A phenylalanine at the start of a helix is the most distinctive residue of this site on a bacterial glutaredoxin domain-containing protein. A leucine and a tyrosine extend the nonpolar surface along the helix, and arginines border it.

Target sequence: MAVKPAAQTTVNLYVVPDCPLCARARDWLDGHGISYVERDVANNFGALRRMYELTRQRLVPVFELDGRALVRPDDEALAELLL

Starting design, a 63-residue minibinder: MSRRQRAEWTALILENMRPAHERGGRDGMIEKIDEVLAAPEEQDLIPEDIEIFREMKAALEAL

The two are predicted to dock like this:
């Protein structure tokens, strides 16, 4: 059996407006063909709460997959989580 | 959530409300809280969040 069912996982990217590091995070995800959902923590308190629950910090960008979160990760950590 | 975690979360909420305070001081903050409480689902609030917003409003009204 060569084909496995597709995983139903969503990468979440926690951001704020006018954030250069967040723009680079988007570029990294786009460059690797990774689908993601942006969550704007400056304009949605539920997104802010989720990010706080995951990281106990307010720093963005945050990359999340299946409840595992990285705050401002380097490329090696990103590849390990997402690739 | 623990008492410490609730305090940290409340501080984060207050920091995100800084633009409302800069715009209209105490009254600007109350106006923002009223907007949030009028449609909490638009902000994905849970019951504990609603409690915190109500407490913040009461504290501001007492000033």
């Amino acid at each position: 059996m060569a084909v496995k069912p597709a995983a139903q996982t969503t990468v979440n990217l926690y951001v704020v407006p006018d954030c250069p590091l967040c723009a680079r995070a988007r570029d990294w995800l786009d460059g690797h063909g990774i689908s993601y959902v942006e969550r704007d923590v400056a304009n949605n308190f539920g997104a802010l709460r989720r990010m706080y629950e995951l990281t106990r910090q307010r720093l963005v960008p945050v990359f999340e997959l299946d409840g595992r979160a990285l705050v401002r990760p380097d490329d090696e950590a990103l590849a390990e989580l997402l690739l | 959530m623990s008492r410490r975690q609730r305090a940290e979360w409340t501080a984060l909420i207050l920091e995100n409300m800084r633009p409302a305070h800069e715009r209209g001081g105490r009254d600007g903050m109350i106006e923002k809280i009223d907007e949030v409480l009028a449609a909490p689902e638009e902000q994905d609030l849970i019951p504990e969040d609603i409690e915190i917003f109500r407490e913040m409003k009461a504290a501001l009204e007492a000033l």

The binder meets target Phe45, Leu48 and Tyr52 mainly through its first helix, while a loop and its third helix reach target Asn44, Phe45 and Arg49. Structures and outcomes are computed rather than measured, with each effect drawn from comparing predicted interfaces. Each candidate is made from the running best, initially the starting design.

## Candidate 1: Gln5Met

With Gln5Met, the binder likely ranks alongside the running best. Either side chain rests against target Arg56 from the first helix, suggesting that the amide is dispensable here. Gln5 stays.

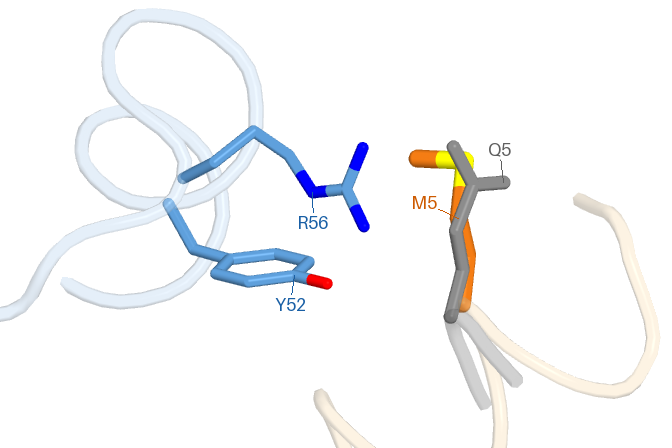
Gln5Met near target Tyr52 and Arg56, with the old side chain gray, the new one orange and target residues blue. Here and below, any dashes link polar atoms that lie close in one sampled model; the discussion ignores those that don't recur across predictions.

## Candidate 2: Leu12Tyr + Ile13Val

Next to the running best, the Leu12Tyr + Ile13Val variant is predicted to bind worse. In the first helix, Tyr12 adds hydrogen bonds with target Gln57 and Arg58, and the smaller Val13 still touches target Phe45. However, binder Asn16 loses its hydrogen bond to the target Val41 backbone, and binder Gln43 stops packing against Phe45. These losses may outweigh the gains, but neither replacement can be blamed alone.

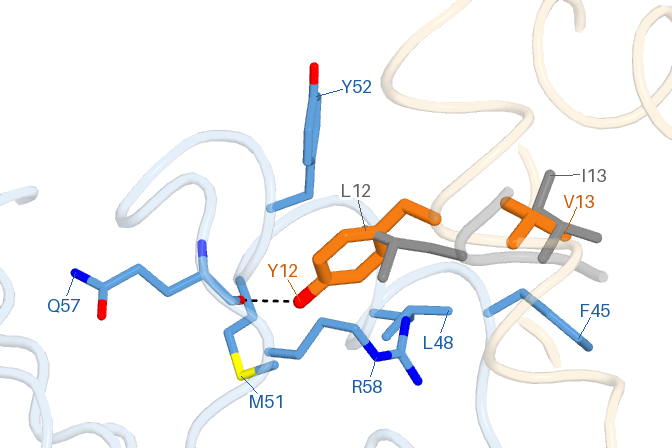
Leu12Tyr + Ile13Val with target Phe45, Leu48, Tyr52, Gln57 and Arg58.

## Candidate 3: Trp9Tyr

Judged against the running best, Trp9Tyr confers improved predicted binding. This first-helix position keeps its contacts with target Leu48, Arg49 and Tyr52 and gains a hydrogen bond to the Phe45 backbone. The smaller ring may simply fit better, so the new bond need not be the cause. Tyr9 is carried forward.

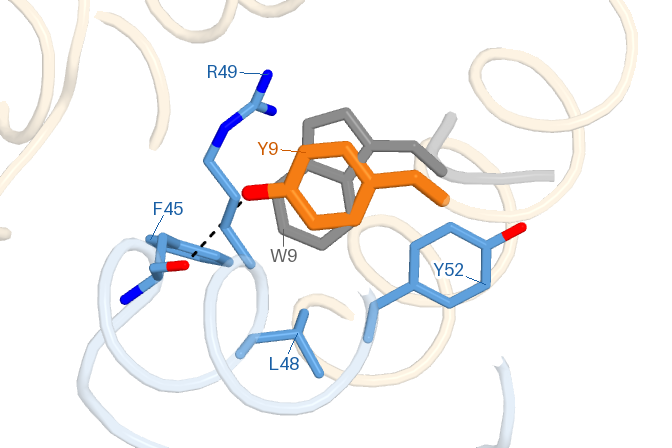
Trp9Tyr among target Phe45, Leu48, Arg49 and Tyr52.

## Candidate 4: Asn16Glu

With Asn16Glu, the binder likely ranks below the running best. Asn16, in the first helix, hydrogen-bonds to the target Val41 backbone. Glutamate gives up that bond while reaching target Leu48 and forming a salt bridge with Arg58. A short, neutral amide appears better suited, and Asn16 stays.

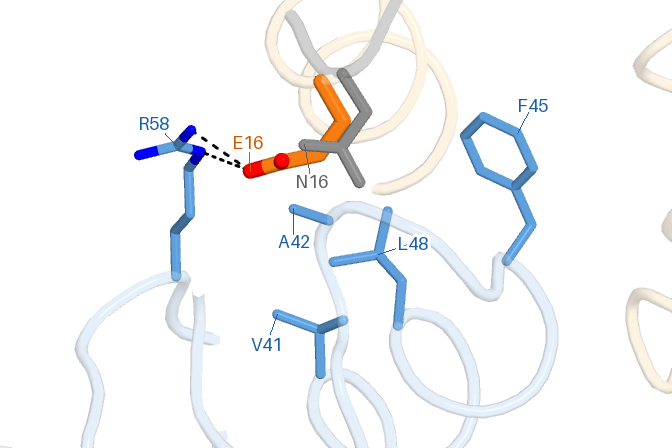
Asn16Glu near target Val41, Ala42, Leu48 and Arg58.

## Candidate 5: Leu12Trp + Asp44Asn

Next to the running best, the Leu12Trp + Asp44Asn variant is predicted to bind far better. Trp12 retains leucine's contacts with target Leu48, Tyr52 and Arg58 and extends to Met51, Arg56 and Gln57. Binder loop residue 44 hydrogen-bonds to target Asn44 in either form. The broad indole, which can cover both nonpolar residues and arginine stems, is the likelier contributor. Both replacements are carried forward.

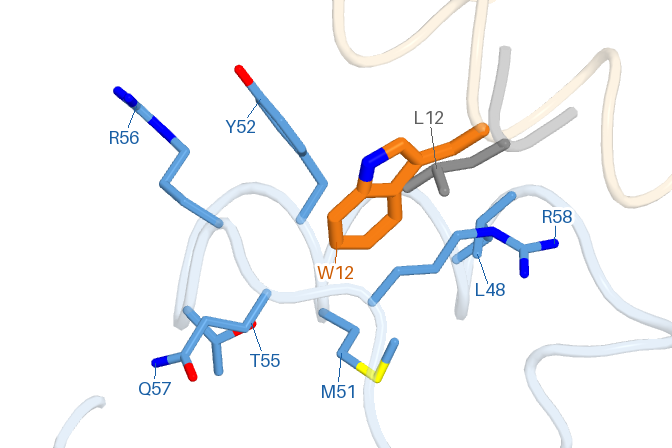
Leu12Trp among target Leu48, Met51, Tyr52, Arg56, Gln57 and Arg58.

## Candidate 6: Trp12Leu + Asn16Glu

Judged against the running best, Trp12Leu + Asn16Glu greatly diminishes modelled binding. Leu12 reaches only target Tyr52 and Arg58, while Glu16 touches Leu48 but lacks asparagine's hydrogen bonds to Val41 and Arg58. Both losses plausibly matter, and the pair is dropped.

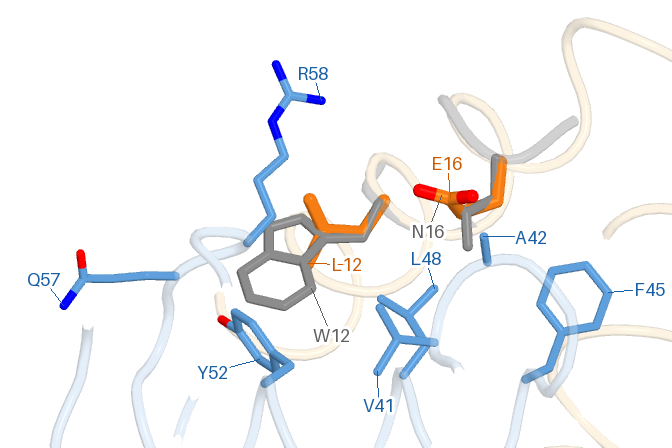
Trp12Leu + Asn16Glu with target Val41, Leu48, Tyr52 and Arg58.

## Candidate 7: Asn16Trp

With Asn16Trp, the binder likely ranks far below the running best. Tryptophan keeps the bond to target Val41 and lies against Ala42, Phe45 and Leu48, but loses the bond to Arg58. Binder Met1 and Gln5 also lose contact with target Tyr52, suggesting that the bulky ring shifts the first helix.

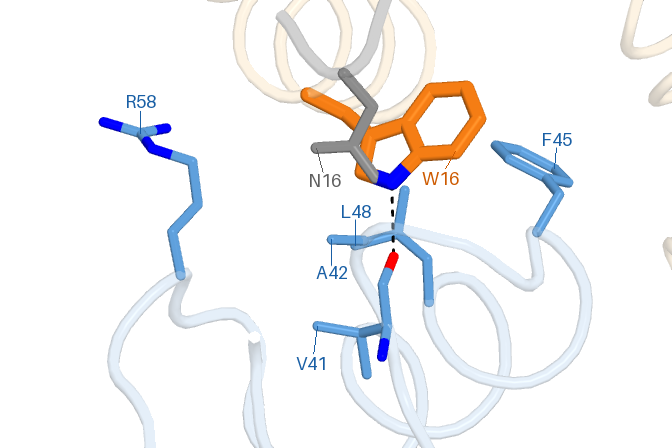
Asn16Trp beside target Val41, Ala42, Phe45, Leu48 and Arg58.

## Candidate 8: Gln5Lys

Next to the running best, the Gln5Lys variant is expected to bind about equally well. Lysine preserves the contacts with target Tyr52 and Arg56. Its positive charge near Arg56 appears tolerated, perhaps because the flexible tip can face solvent. Gln5 is retained.

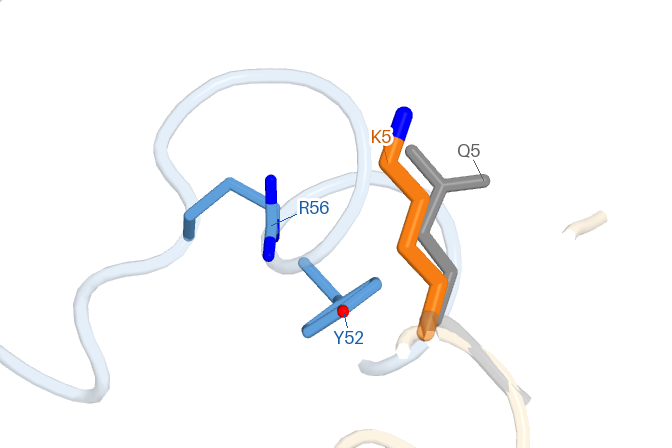
Gln5Lys near target Tyr52 and Arg56.

## Candidate 9: Trp12Leu

Judged against the running best, Trp12Leu confers sharply diminished predicted binding. Leucine still touches target Leu48, Tyr52 and Arg58, but no longer Met51, Arg56 or Gln57. Because binder Asn44 remains, this candidate isolates Trp12 as a major contributor, probably through its wider coverage.

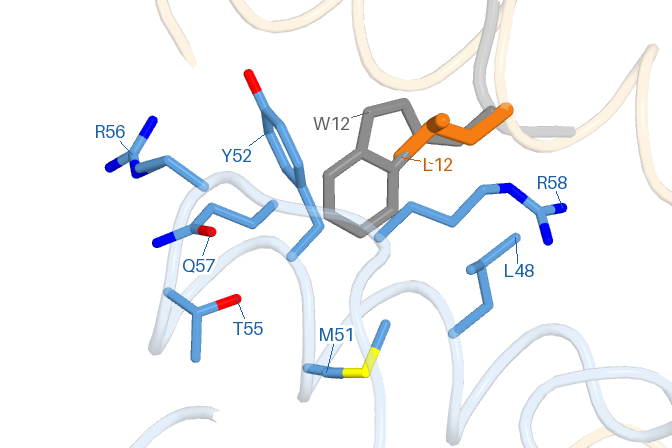
Trp12Leu among target Leu48, Met51, Tyr52, Arg56, Gln57 and Arg58.

## Candidate 10: Glu15Lys

With Glu15Lys, the binder likely ranks level with the running best. Both side chains lie against target Arg58 from the first helix, so this contact appears to depend little on charge. Glu15 stays.

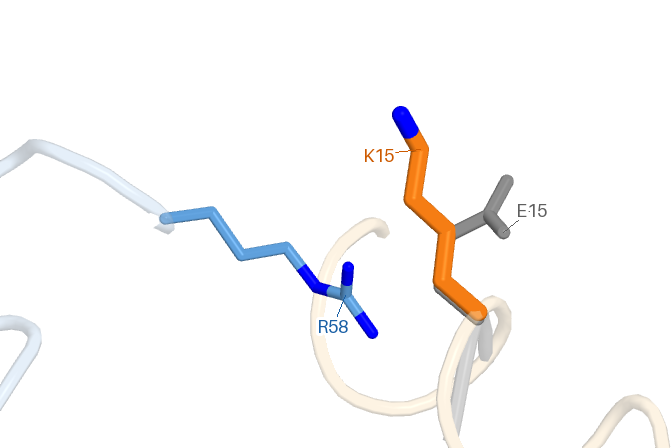
Glu15Lys beside target Arg58.

## Candidate 11: Asn16Gln

Next to the running best, the Asn16Gln variant is predicted to bind worse. Glutamine keeps the hydrogen bonds to target Val41 and Arg58 and adds packing with Ala42, Phe45 and Leu48. The contacts do not explain the decline, though the longer chain may be harder to accommodate.

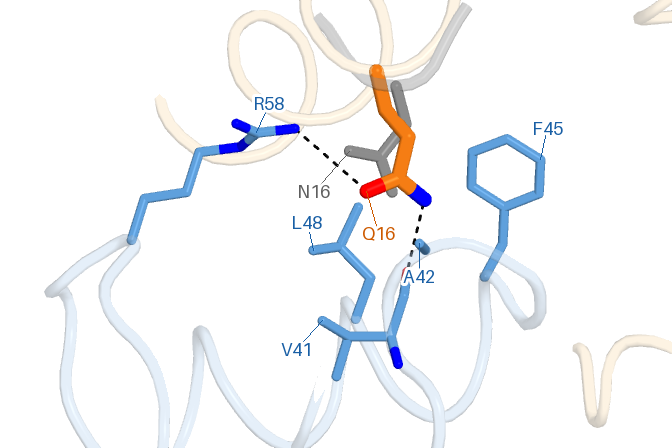
Asn16Gln with target Val41, Ala42, Phe45, Leu48 and Arg58.

## Candidate 12: Tyr9Thr + Gln43Trp

Judged against the running best, Tyr9Thr + Gln43Trp confers far weaker predicted binding. Threonine removes the ring that meets target Leu48, Arg49 and Tyr52, while tryptophan enlarges a loop residue that hydrogen-bonds to the target backbone at Phe45 and Gly46. The variant cannot be placed reliably on the target, so its contacts and each replacement's share are unknown.

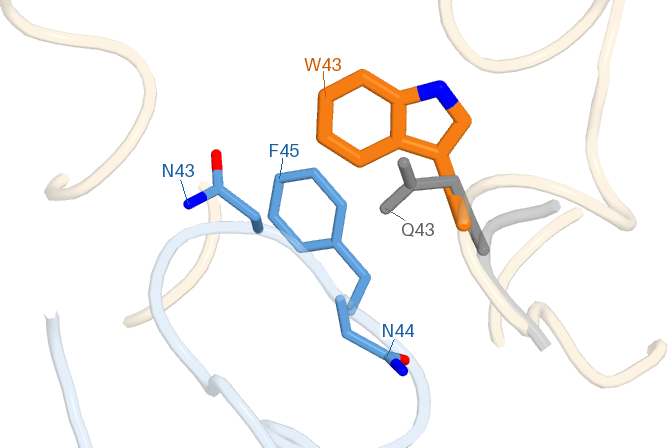
Gln43Trp near target Asn43, Asn44 and Phe45.

## Candidate 13: Asn16Gln + Asn44Asp

With Asn16Gln + Asn44Asp, the binder likely ranks below the running best. Gln16 repeats its earlier contacts. Binder Asp44 keeps the hydrogen bond to target Asn44, although binder Glu42 loses its backbone bond to that residue. Since Asn16Gln alone also falls behind, the effect of Asn44Asp is unresolved.

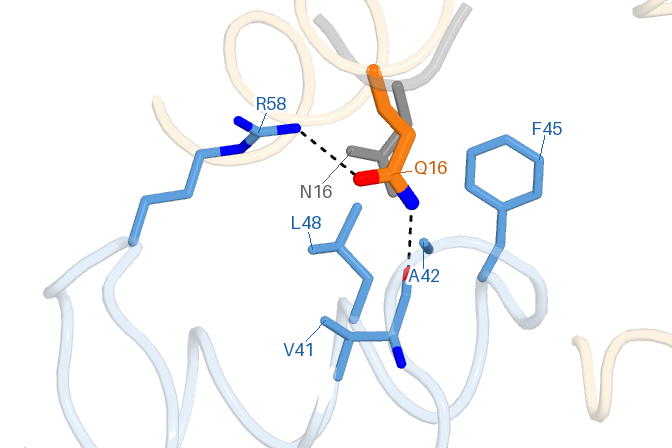
Asn16Gln near target Val41, Phe45, Leu48 and Arg58.

## Candidate 14: Leu45Ile

Next to the running best, the Leu45Ile variant is modelled to bind about equally well. Binder Leu45, in the loop, only grazes target Phe45 and Gly46. Isoleucine sits more closely against Phe45, but neighbouring loop residues lose contacts with target Asn44 and Arg49, which may cancel the gain. Leu45 stays.

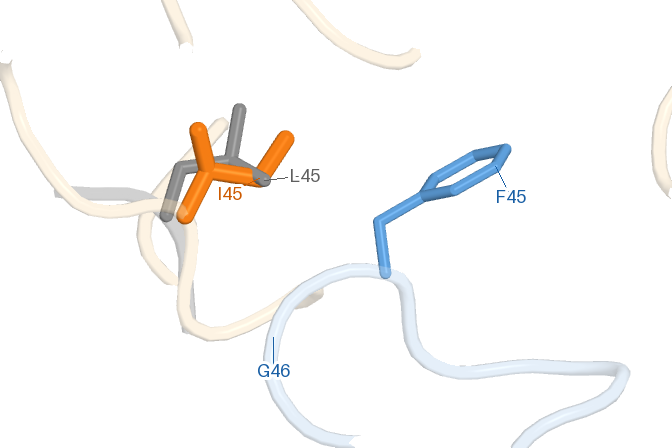
Leu45Ile beside target Phe45 and Gly46.

## Candidate 15: Glu48Ile

Judged against the running best, Glu48Ile confers improved computed binding. This third-helix position gives up a salt bridge with target Arg49, which isoleucine scarcely reaches, so direct contact does not explain the gain. The backbone of binder Asn44 now hydrogen-bonds to Arg49, suggesting that the arginine settles more favorably against the loop. Ile48 is carried forward.

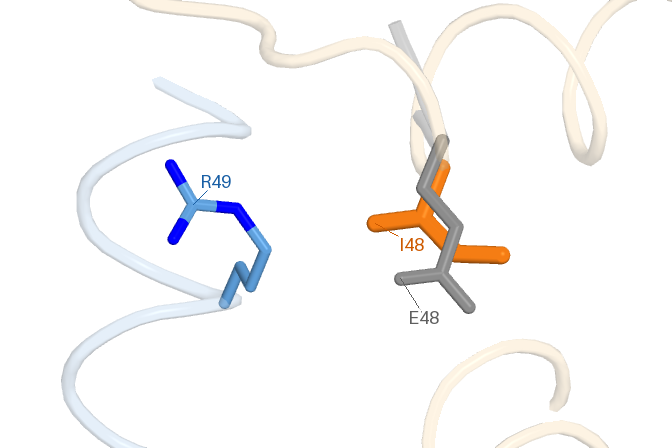
Glu48Ile near target Arg49.

## Candidate 16: Gln43Asp + Asp49Glu

With Gln43Asp + Asp49Glu, the binder likely ranks below the running best. Asp43 preserves the loop's contacts with target Phe45 and Gly46. Glu49, in the third helix, keeps the salt bridge to target Arg49 and adds packing there. These contacts leave the decline unexplained, and neither replacement is kept.

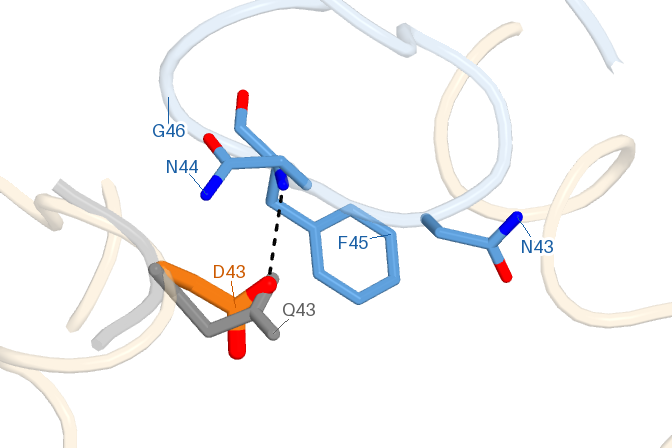
Gln43Asp with target Asn43, Asn44, Phe45 and Gly46.

## Candidate 17: Glu8Gln + Ile48Trp

Next to the running best, the Glu8Gln + Ile48Trp variant is predicted to bind far worse. In the first helix, neutral Gln8 still hydrogen-bonds to target Tyr52 but loses the salt bridge with Arg56. Binder Trp48 brings a large ring against target Arg49. The lost charge, the added bulk or both could be responsible.

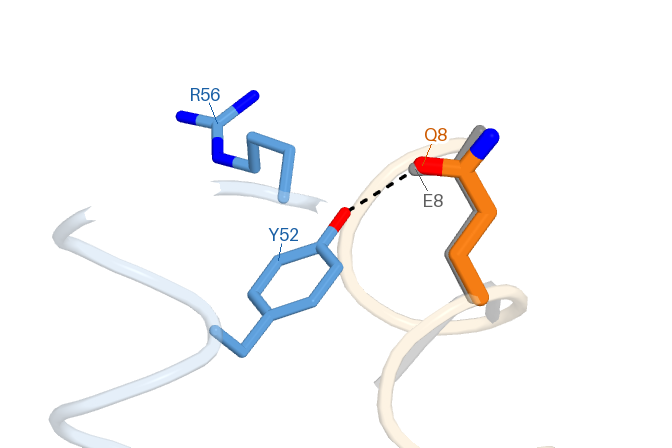
Glu8Gln beside target Tyr52 and Arg56.

## Candidate 18: Tyr9Phe

Judged against the running best, Tyr9Phe confers essentially no change in predicted binding. Phenylalanine loses the hydrogen bond to the target Phe45 backbone but still meets Leu48, Arg49 and Tyr52. The ring therefore seems to matter more than the hydroxyl. Tyr9 is retained.

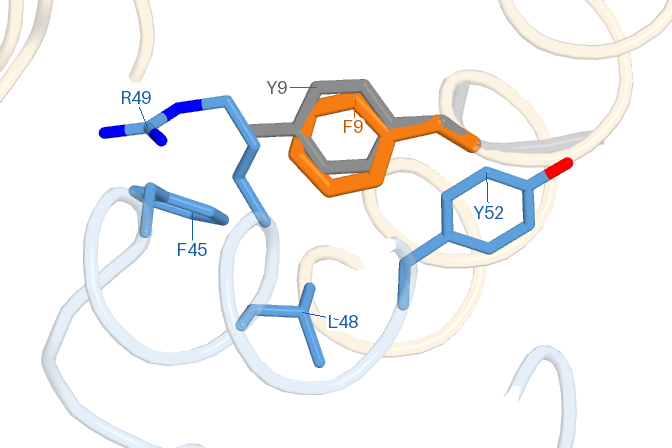
Tyr9Phe among target Phe45, Leu48, Arg49 and Tyr52.

## The resulting design

The best design overall is candidate 15, which carries Trp9Tyr + Leu12Trp + Asp44Asn + Glu48Ile. It is predicted to bind far better than the starting design, and its interface is modelled with confidence.

Final sequence: MSRRQRAEYTAWILENMRPAHERGGRDGMIEKIDEVLAAPEEQNLIPIDIEIFREMKAALEAL

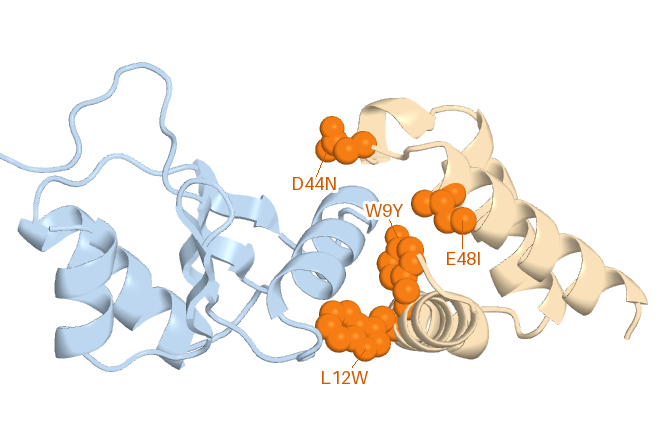
The whole final complex, with the target pale blue, the binder pale orange and side chains that differ from the start as orange spheres.

The predictions favor a binder whose first helix carries the interface through positions 9, 12 and 16. Position 12 does best with tryptophan, spanning the target from Leu48 to Arg58. Position 9 suits a single aromatic ring, either tyrosine or phenylalanine. Position 16 prefers compact asparagine, hydrogen-bonded to target Val41 and Arg58, and every larger side chain tried there does worse. Positions 5 and 15 are more permissive and accept lysine.

Around target Arg49, the predictions favor isoleucine over glutamate at binder position 48, with binder Asp49 supplying the salt bridge. Binder Glu8, Ile13, Gln43 and Asp49 are prudently kept, although the evidence comes only from paired replacements. The changes to avoid are shrinking position 12, enlarging position 16 and probably removing the ring at position 9. An extra contact or salt bridge is not by itself a sign of stronger predicted binding.